Designing a minibinder for a phage tail assembly protein from Muribaculaceae

Target sequence: MKKHFITLTTGESFPVEISLGAMLIFKEETGREATEADMGSLSDLIKLLWAGAAAASETAGIAMNYTPQQFANRLTPEELKKWKETYVESQRNEENPEKGEEVKKKDSPGS

Starting binder: SKIIEMLIRIVVKLMQKLFVLMAELIIPPEGGGDEEAVKRRIRKAIRKVKKELYKVLRELKKQ

The predicted pose of the binder on its target:
């Protein structure tokens, strides 16, 4: 249950997670299944990011009431890049087959 | 029903992986990325998503 937040230019922070809820929100907004997203489209990336934020925020009891356009208007290239680096690194750790055993072995910071 | 639940969880995890790969493709790291490797991983993940979705449909037809 890892959460990573995206911070908008307003200072607001929202959790982001791709879930069934996010996939449904994407479909309601775009008329396409999330599995049909154009992998090279910045527009589809932002809409998936928005849908992930909306779904995770709803689950967390956080109000996120922006449309995709309003959400996109409050992102800068710098914040999007920072989120990507943080999020990708976090998800890379989950891809590691060491999660059950090696995670405990790798907790050198004194956990 | 438990088989369908397991298959759906696999599809969701594959979509999470696709989202990461999509982000890596669109926002490459500094110095240019390994774009071909990312595209290859995307194609593999899409094939797996389609394969798992067919399994879900098969299980639904059994019920």
């Amino acid at each position: 249950m890892k959460k990573h937040f995206i911070t908008l230019t307003t200072g607001e922070s929202f959790p982001v997670e791709i879930s069934l809820g996010a996939m449904l929100i994407f479909k309601e907004e775009t008329g396409r299944e999330a599995t049909e997203a154009d992998m090279g489209s910045l527009s589809d990336l932002i809409k998936l990011l928005w849908a992930g934020a909306a779904a995770a925020s709803e689950t967390a009891g956080i109000a996120m009431n922006y449309t995709p356009q309003q959400f996109a208007n409050r992102l800068t290239p710098e914040e999007l890049k920072k989120w990507k680096e943080t999020y990708v690194e976090s998800q890379r750790n989950e891809e590691n087959p060491e999660k059950g055993e090696e995670v405990k072995k790798k907790d050198s910071p004194g956990s | 029903s438990k088989i369908i639940e397991m298959l759906i969880r696999i599809v969701v995890k594959l979509m999470q992986k696709l989202f990461v790969l999509m982000a890596e493709l669109i926002i490459p790291p500094e110095g240019g990325g390994d774009e071909e490797a990312v595209k290859r991983r995307i194609r593999k993940a899409i094939r797996k998503v389609k394969k798992e979705l067919y399994k879900v449909l098969r299980e639904l037809k059994k019920q």

Every structure and every effect on binding described here comes from computation, not from an experiment.

1. Is changing glutamate 52 to aspartate, in the binder's second helix, predicted to improve on the starting design? Yes, it is an improvement. Neither side chain keeps in touch with the target, but the helix's contacts move: binder Ile46 replaces Ile42 against target Met39, and binder Leu53 and Leu57 replace Val49 against target Thr35. The helix may sit better this way, though why a shorter acid would cause that is unclear. This mutant becomes the current lead.

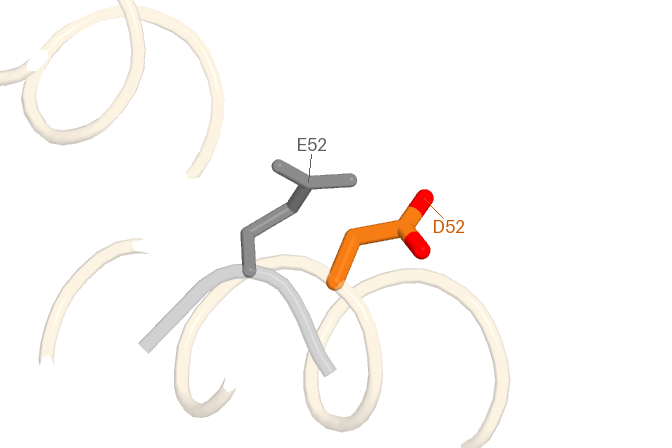
Glutamate 52 to aspartate, with the old binder laid onto the new pose and no target residue near enough to draw; close-ups show old side chains in gray, new ones in orange and target residues in blue. Each close-up shows one of several predicted models, with close polar atoms joined by dashes; the description keeps to bonds found in a majority of the models.

2. If we change glutamine 16 to tyrosine in the first helix and lysine 50 to arginine in the second, would you expect a stronger or weaker binder? Far weaker, by prediction, and the mutant cannot be placed reliably on the target. In the current lead, Gln16 rests against target Ile18 and hydrogen bonds to its backbone, while Lys50 only grazes target Ala37 and Met39. A rigid ring may be unable to reproduce that bond, but this pair alone cannot assign blame.

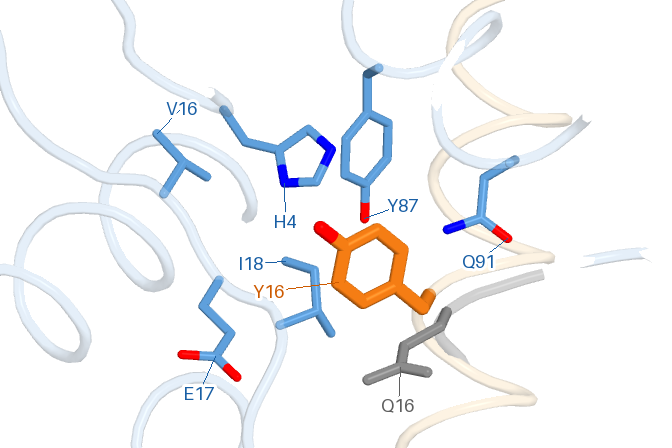
Glutamine 16 to tyrosine, with target Glu17, Ile18, Tyr87 and Gln91.

3. Is a mutant with isoleucine 8 to leucine, early in the first helix, and lysine 50 to alanine predicted to bind more strongly? No, it appears comparable. Leu8 merely brushes target Leu20, where isoleucine sat firmly, and Ala50 loses the lysine's faint contacts. Binder Val11 meanwhile reaches target Met23. Small losses and gains may cancel, and the current lead stays.

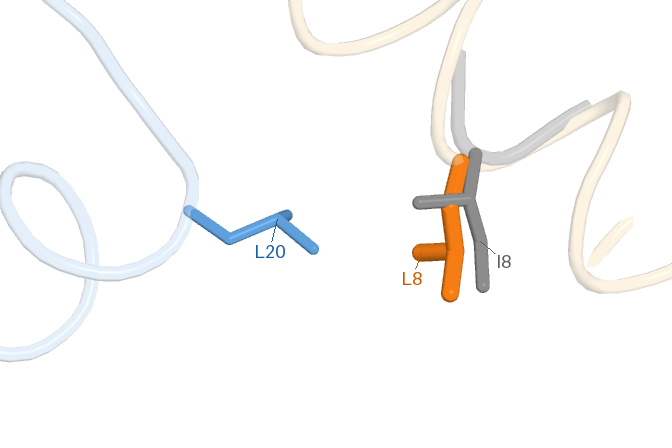
Isoleucine 8 to leucine, beside target Leu20.

4. Do alanine 23 to tyrosine, in the first helix, and glutamate 30 to asparagine, in the following loop, leave predicted binding intact? No, they impair it severely, and no dependable complex emerges. Ala23 lay against target Trp83, and Glu30 touched target Lys81 while sitting near the like-charged Glu85. Tyrosine's broad, polar-tipped ring may fit poorly beside Trp83, although the loop edit could also contribute.

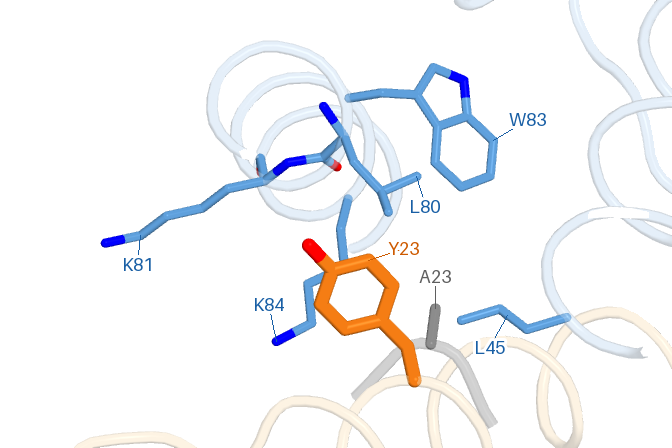
Alanine 23 to tyrosine, with target Leu45, Leu80, Lys81, Trp83 and Lys84.

5. Is valine 20 to isoleucine, in the first helix, likely to make the binder stickier? No, predicted binding is about unchanged. Both branched, nonpolar side chains lean on target Tyr87 and Gln91. The extra carbon finds no new partner, and the current lead keeps valine.

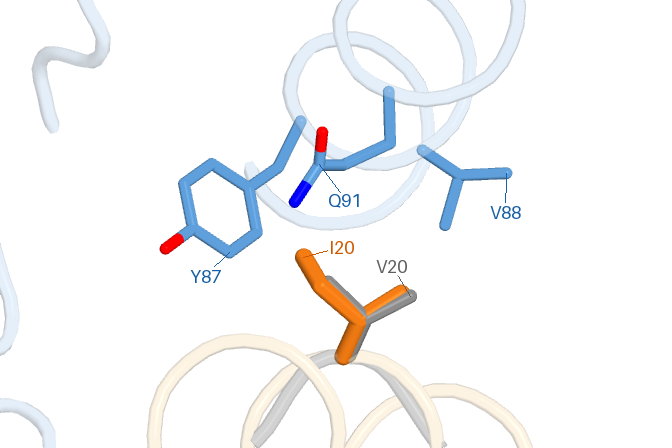
Valine 20 to isoleucine, with target Tyr87, Val88 and Gln91.

6. Would you predict that tyrosine 54 to alanine, in the second helix, improves on the current lead? No, the two are roughly equal. The tyrosine's hydrogen bond to the backbone of target Thr35 disappears. Elsewhere, binder Met15 gains target Ile18 and Leu48, and binder Glu24 forms a salt bridge with target Arg92. Either the bond is worth little or these gains offset it. The edit is not kept.

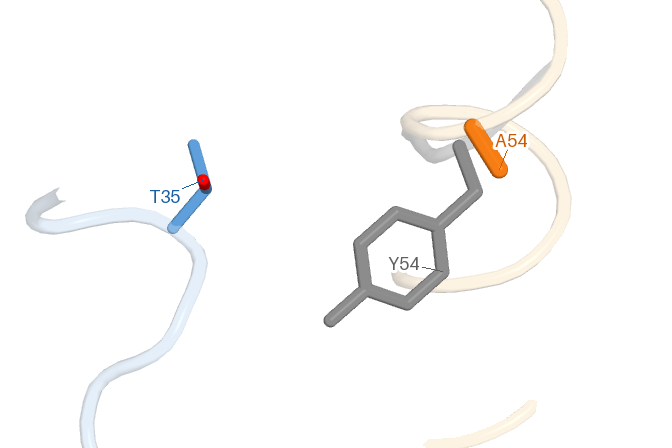
Tyrosine 54 to alanine, beside target Thr35.

7. With methionine 22 to arginine in the first helix and tyrosine 54 to methionine, would you call the modelled binder stronger or weaker? Much weaker. Met22 nestled among target Met39, Asp44, Leu45 and Leu48. Arg22 keeps Met39 and Leu48 and hydrogen bonds to the backbone of target Ala37, but leaves Asp44 and Leu45. Met54 loses the bond to target Thr35, and a new salt bridge between binder Lys17 and target Glu95 does not rescue the mutant. Since alanine at 54 was tolerated, the likelier cause is putting a charge into the largely oily patch around position 22.

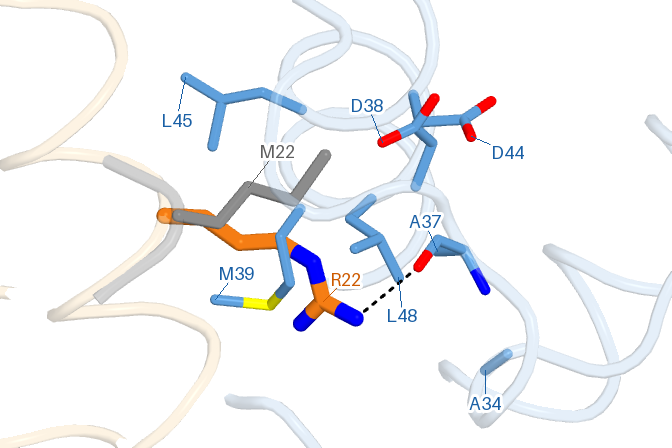
Methionine 22 to arginine, with target Ala37, Met39, Asp44, Leu45 and Leu48.

8. Is lysine 50 to arginine, on its own, predicted to bind the target more strongly? No, it appears comparable, and the edit is set aside. Arginine turns a glancing contact into hydrogen bonds with the backbone of target Thr35 and Ala37. Such bonds at an exposed edge compete with water, which may explain the lack of gain. The result also points to Tyr16 as the trouble in the second mutant.

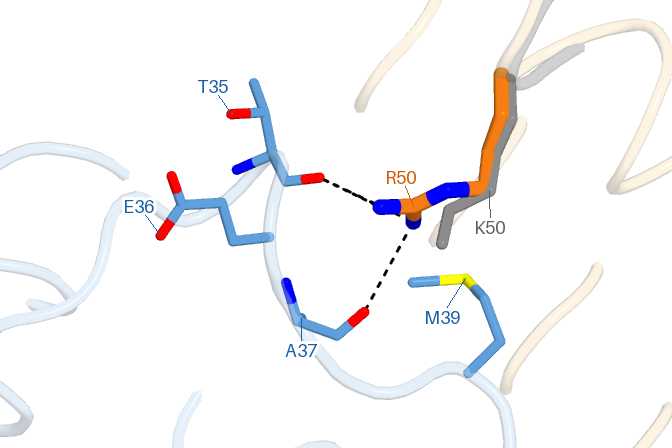
Lysine 50 to arginine, with target Thr35, Glu36, Ala37 and Met39.

9. Does methionine 15 to isoleucine, in the first helix, leave binding intact in the prediction? No, it impairs it. Methionine lies across target Met23, Ala34 and Thr35, whereas isoleucine keeps Met23 and Thr35 but misses Ala34. Both are nonpolar, so shape is the probable difference: a long, flexible chain can follow a surface that a shorter, branched one cannot.

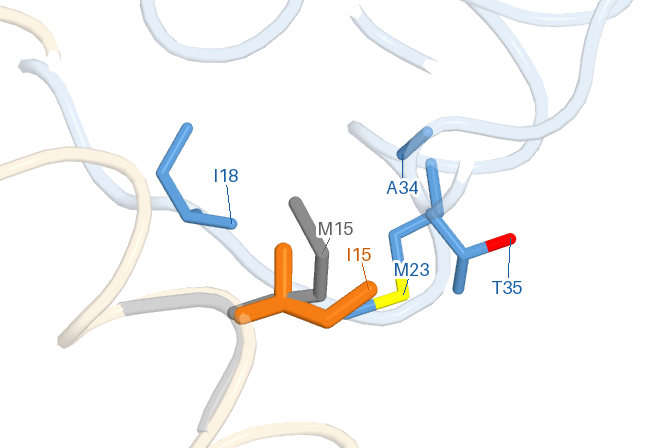
Methionine 15 to isoleucine, with target Ile18, Met23, Ala34 and Thr35.

10. Are glutamine 16 to methionine and isoleucine 27 to arginine, at the start of the loop, likely to make the binder stickier? No, it is predicted to be far less sticky, with no trustworthy placement. Methionine cannot donate the hydrogen bond that Gln16 gave target Ile18. Ile27 sat against target Leu45, Leu80, Lys81 and Lys84, with its backbone hydrogen bonded to Lys84, so arginine would bring positive charge among leucines and lysines. Either edit could be responsible.

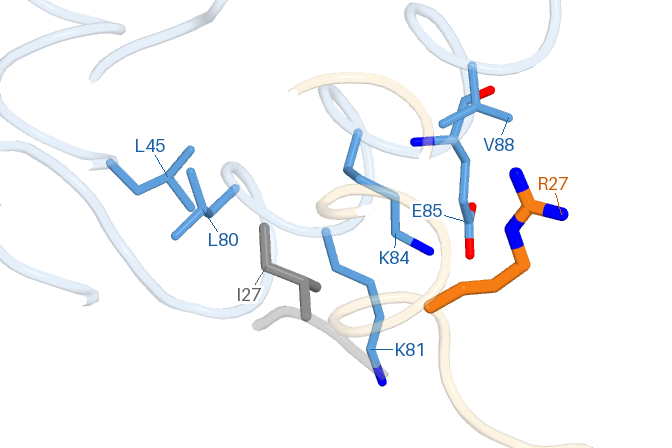
Isoleucine 27 to arginine, with the mutant laid onto the earlier design's pose near target Leu45, Leu80, Lys81 and Lys84.

11. Is the mutant with glutamine 16 to lysine and valine 38 to tyrosine, in the second helix, predicted to beat the current lead? No, it is roughly equal. Lys16 stays against target Ile18 and swaps the backbone hydrogen bond for a salt bridge with target Glu17, plausibly an even trade. Position 38 stays clear of the target with either side chain. Neither edit is carried forward.

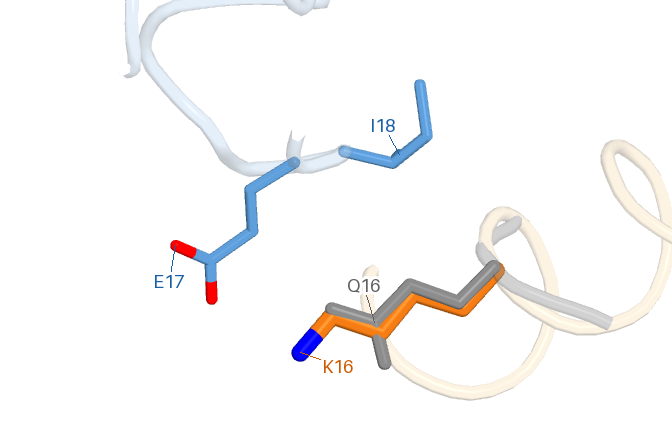
Glutamine 16 to lysine, with target Glu17 and Ile18.

12. If isoleucine 8 to leucine is combined with glutamine 16 to glutamate, do you expect stronger or weaker binding? The prediction is far weaker. Leu8 still meets target Leu20. Glu16 still touches target Ile18 but loses the backbone bond and lies near the like-charged target Glu94, while binder Ile46 and Leu53 come away from target Met39 and Thr35. Leu8 was tolerated earlier, so suspicion falls on placing an acid, unable to donate that bond, in acidic surroundings.

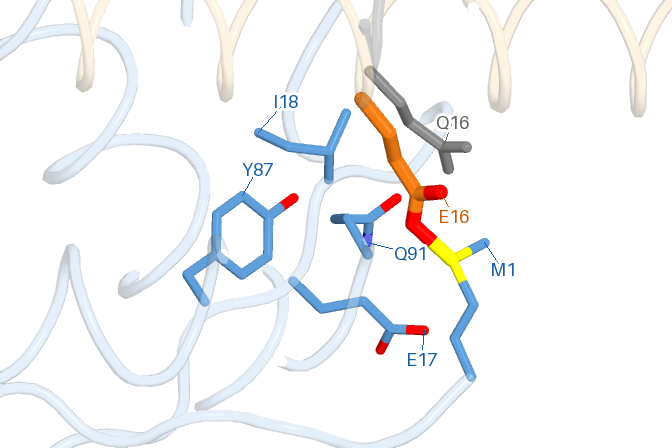
Glutamine 16 to glutamate, with target Glu17, Ile18, Tyr87 and Gln91.

13. Is alanine 23 to proline predicted to bind more strongly? No, it appears to bind far more weakly, and its position on the target becomes uncertain. Alanine touched target Trp83 and suits a helix well. Proline lacks the backbone hydrogen that a helix needs, so it probably distorts the stretch carrying binder Phe19, Met22 and Ile26, all of which face the target.

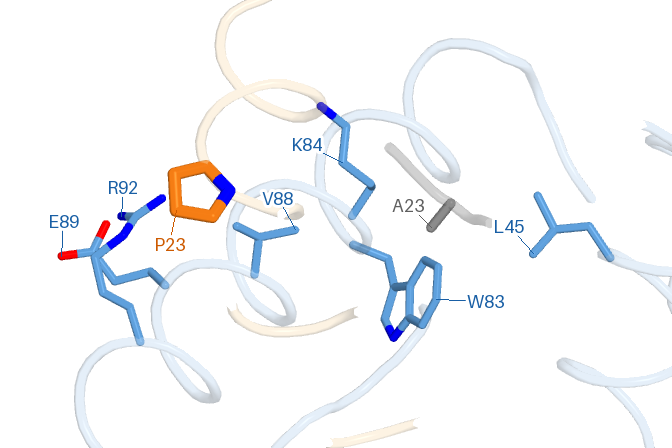
Alanine 23 to proline, with the mutant laid onto the earlier design's pose near target Leu45, Trp83, Lys84 and Val88.

14. Do isoleucine 8 to tyrosine and methionine 22 to tyrosine leave modelled binding intact? No, they damage it badly, leaving no credible binding arrangement. Ile8 covered target Leu20, and Met22 fitted among target Met39, Asp44, Leu45 and Leu48. A stiff ring may suit the second site poorly, as arginine seemed to, but the two edits cannot be separated.

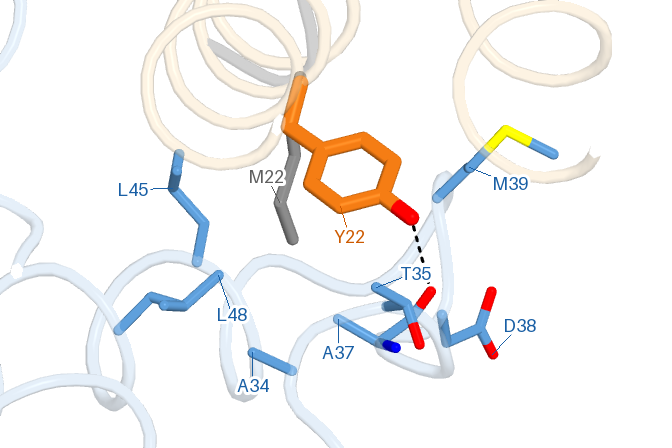
Methionine 22 to tyrosine, with target Ala37, Asp38, Met39, Leu45 and Leu48.

15. Are glutamine 16 to arginine and alanine 23 to leucine likely to make the binder stickier? Yes, it is predicted to be stickier. Arg16 keeps both the contact with target Ile18 and the bond to its backbone, and adds a salt bridge with target Glu17. Where alanine touched only Trp83, Leu23 reaches target Leu45, Trp83, Lys84, Tyr87 and Val88, apparently filling a nonpolar hollow. Binder Glu24 also pairs with target Arg92, though binder Val20 loses target Tyr87 and binder Met22 loses target Leu48. Neither edit is tested alone, so neither can claim the gain. Both enter the current lead.

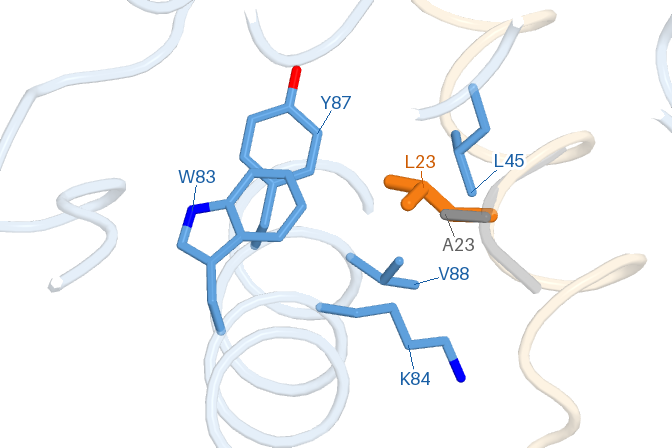
Alanine 23 to leucine, with target Leu45, Trp83, Lys84, Tyr87 and Val88.

16. Is lysine 55 to arginine, in the second helix, predicted to improve on the current lead? No, it is about equal and is not kept. The charge is unchanged and neither side chain engages the target. Binder Met22 regains target Leu48, without evident benefit.

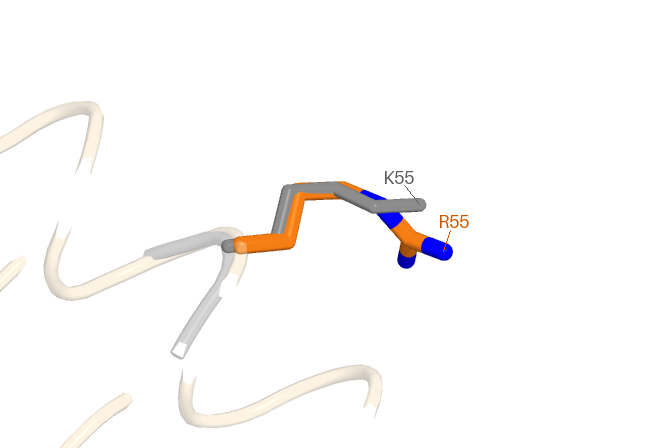
Lysine 55 to arginine, with no target residue near enough to draw.

17. With leucine 14 to histidine in the first helix and lysine 48 to glutamate in the second, would you expect a stronger or weaker binder? A far weaker one is predicted. Neither position holds the target before or after. Yet binder Ile46, Leu53 and Leu57 lose target Met39 and Thr35, while binder Val11, Met15 and Met22 gain contacts. The edits may disturb how the two helices sit together, but the contacts do not establish the cause.

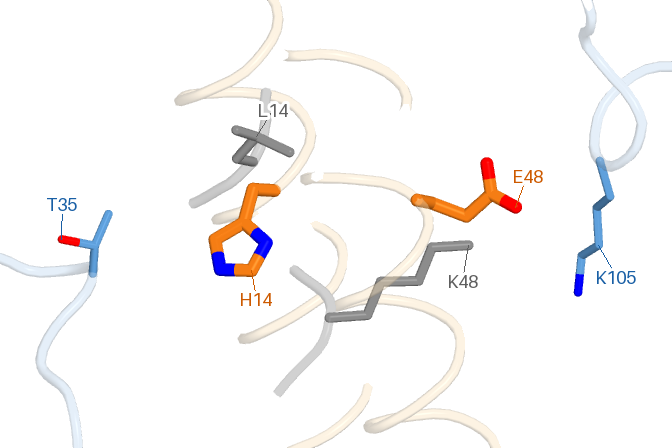
Leucine 14 to histidine and lysine 48 to glutamate, with target Thr35 and Lys105.

The best design is the fifteenth mutant, which carries glutamate 52 to aspartate, glutamine 16 to arginine and alanine 23 to leucine. It is predicted to bind far better than the start, with a confidently modelled interface.

Final binder: SKIIEMLIRIVVKLMRKLFVLMLELIIPPEGGGDEEAVKRRIRKAIRKVKKDLYKVLRELKKQ

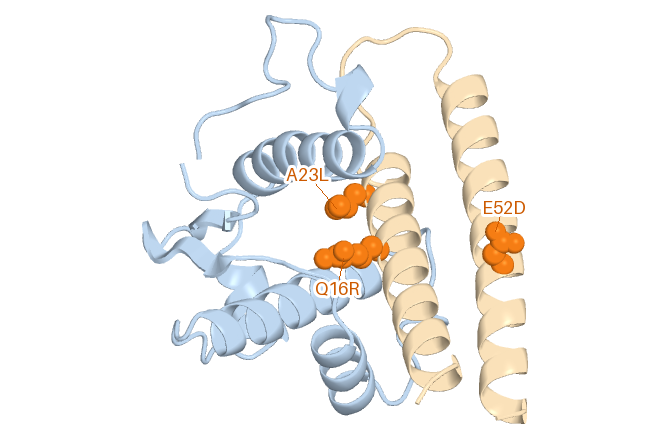
The final complex, with the target in pale blue, the binder in pale orange and side chains that differ from the start as orange spheres.

The predictions favor a binder whose first helix presents a nonpolar face to this target. Binder Phe19, never edited, sits at its center against target Ile18, Leu45, Leu48, Leu49, Trp83 and Tyr87. Around it, they favor flexible methionines at 15 and 22, leucine at 23 beside target Trp83, and isoleucines at 26 and 27 toward target Leu42 and Leu80. Binder position 16 appears to want a hydrogen bond donor or a positive charge, and arginine serves both the target's Ile18 backbone and its Glu17. Binder Lys17 and Glu24 add salt bridges to target Glu95 and Arg92. The second helix, with aspartate at 52, lends Ile46, Leu53 and Leu57 to target Met39 and Thr35, while the substitutions tried at 20, 50 and 55 bring no gain.

The clearest things to avoid, by prediction, are proline at binder position 23 and isoleucine at 15. Paired edits also cast doubt on tyrosine, methionine or glutamate at 16, arginine or tyrosine at 22, tyrosine at 23 and arginine at 27. Even positions away from the target, such as 14 and 48, call for care, since they may support the side chains that do touch it.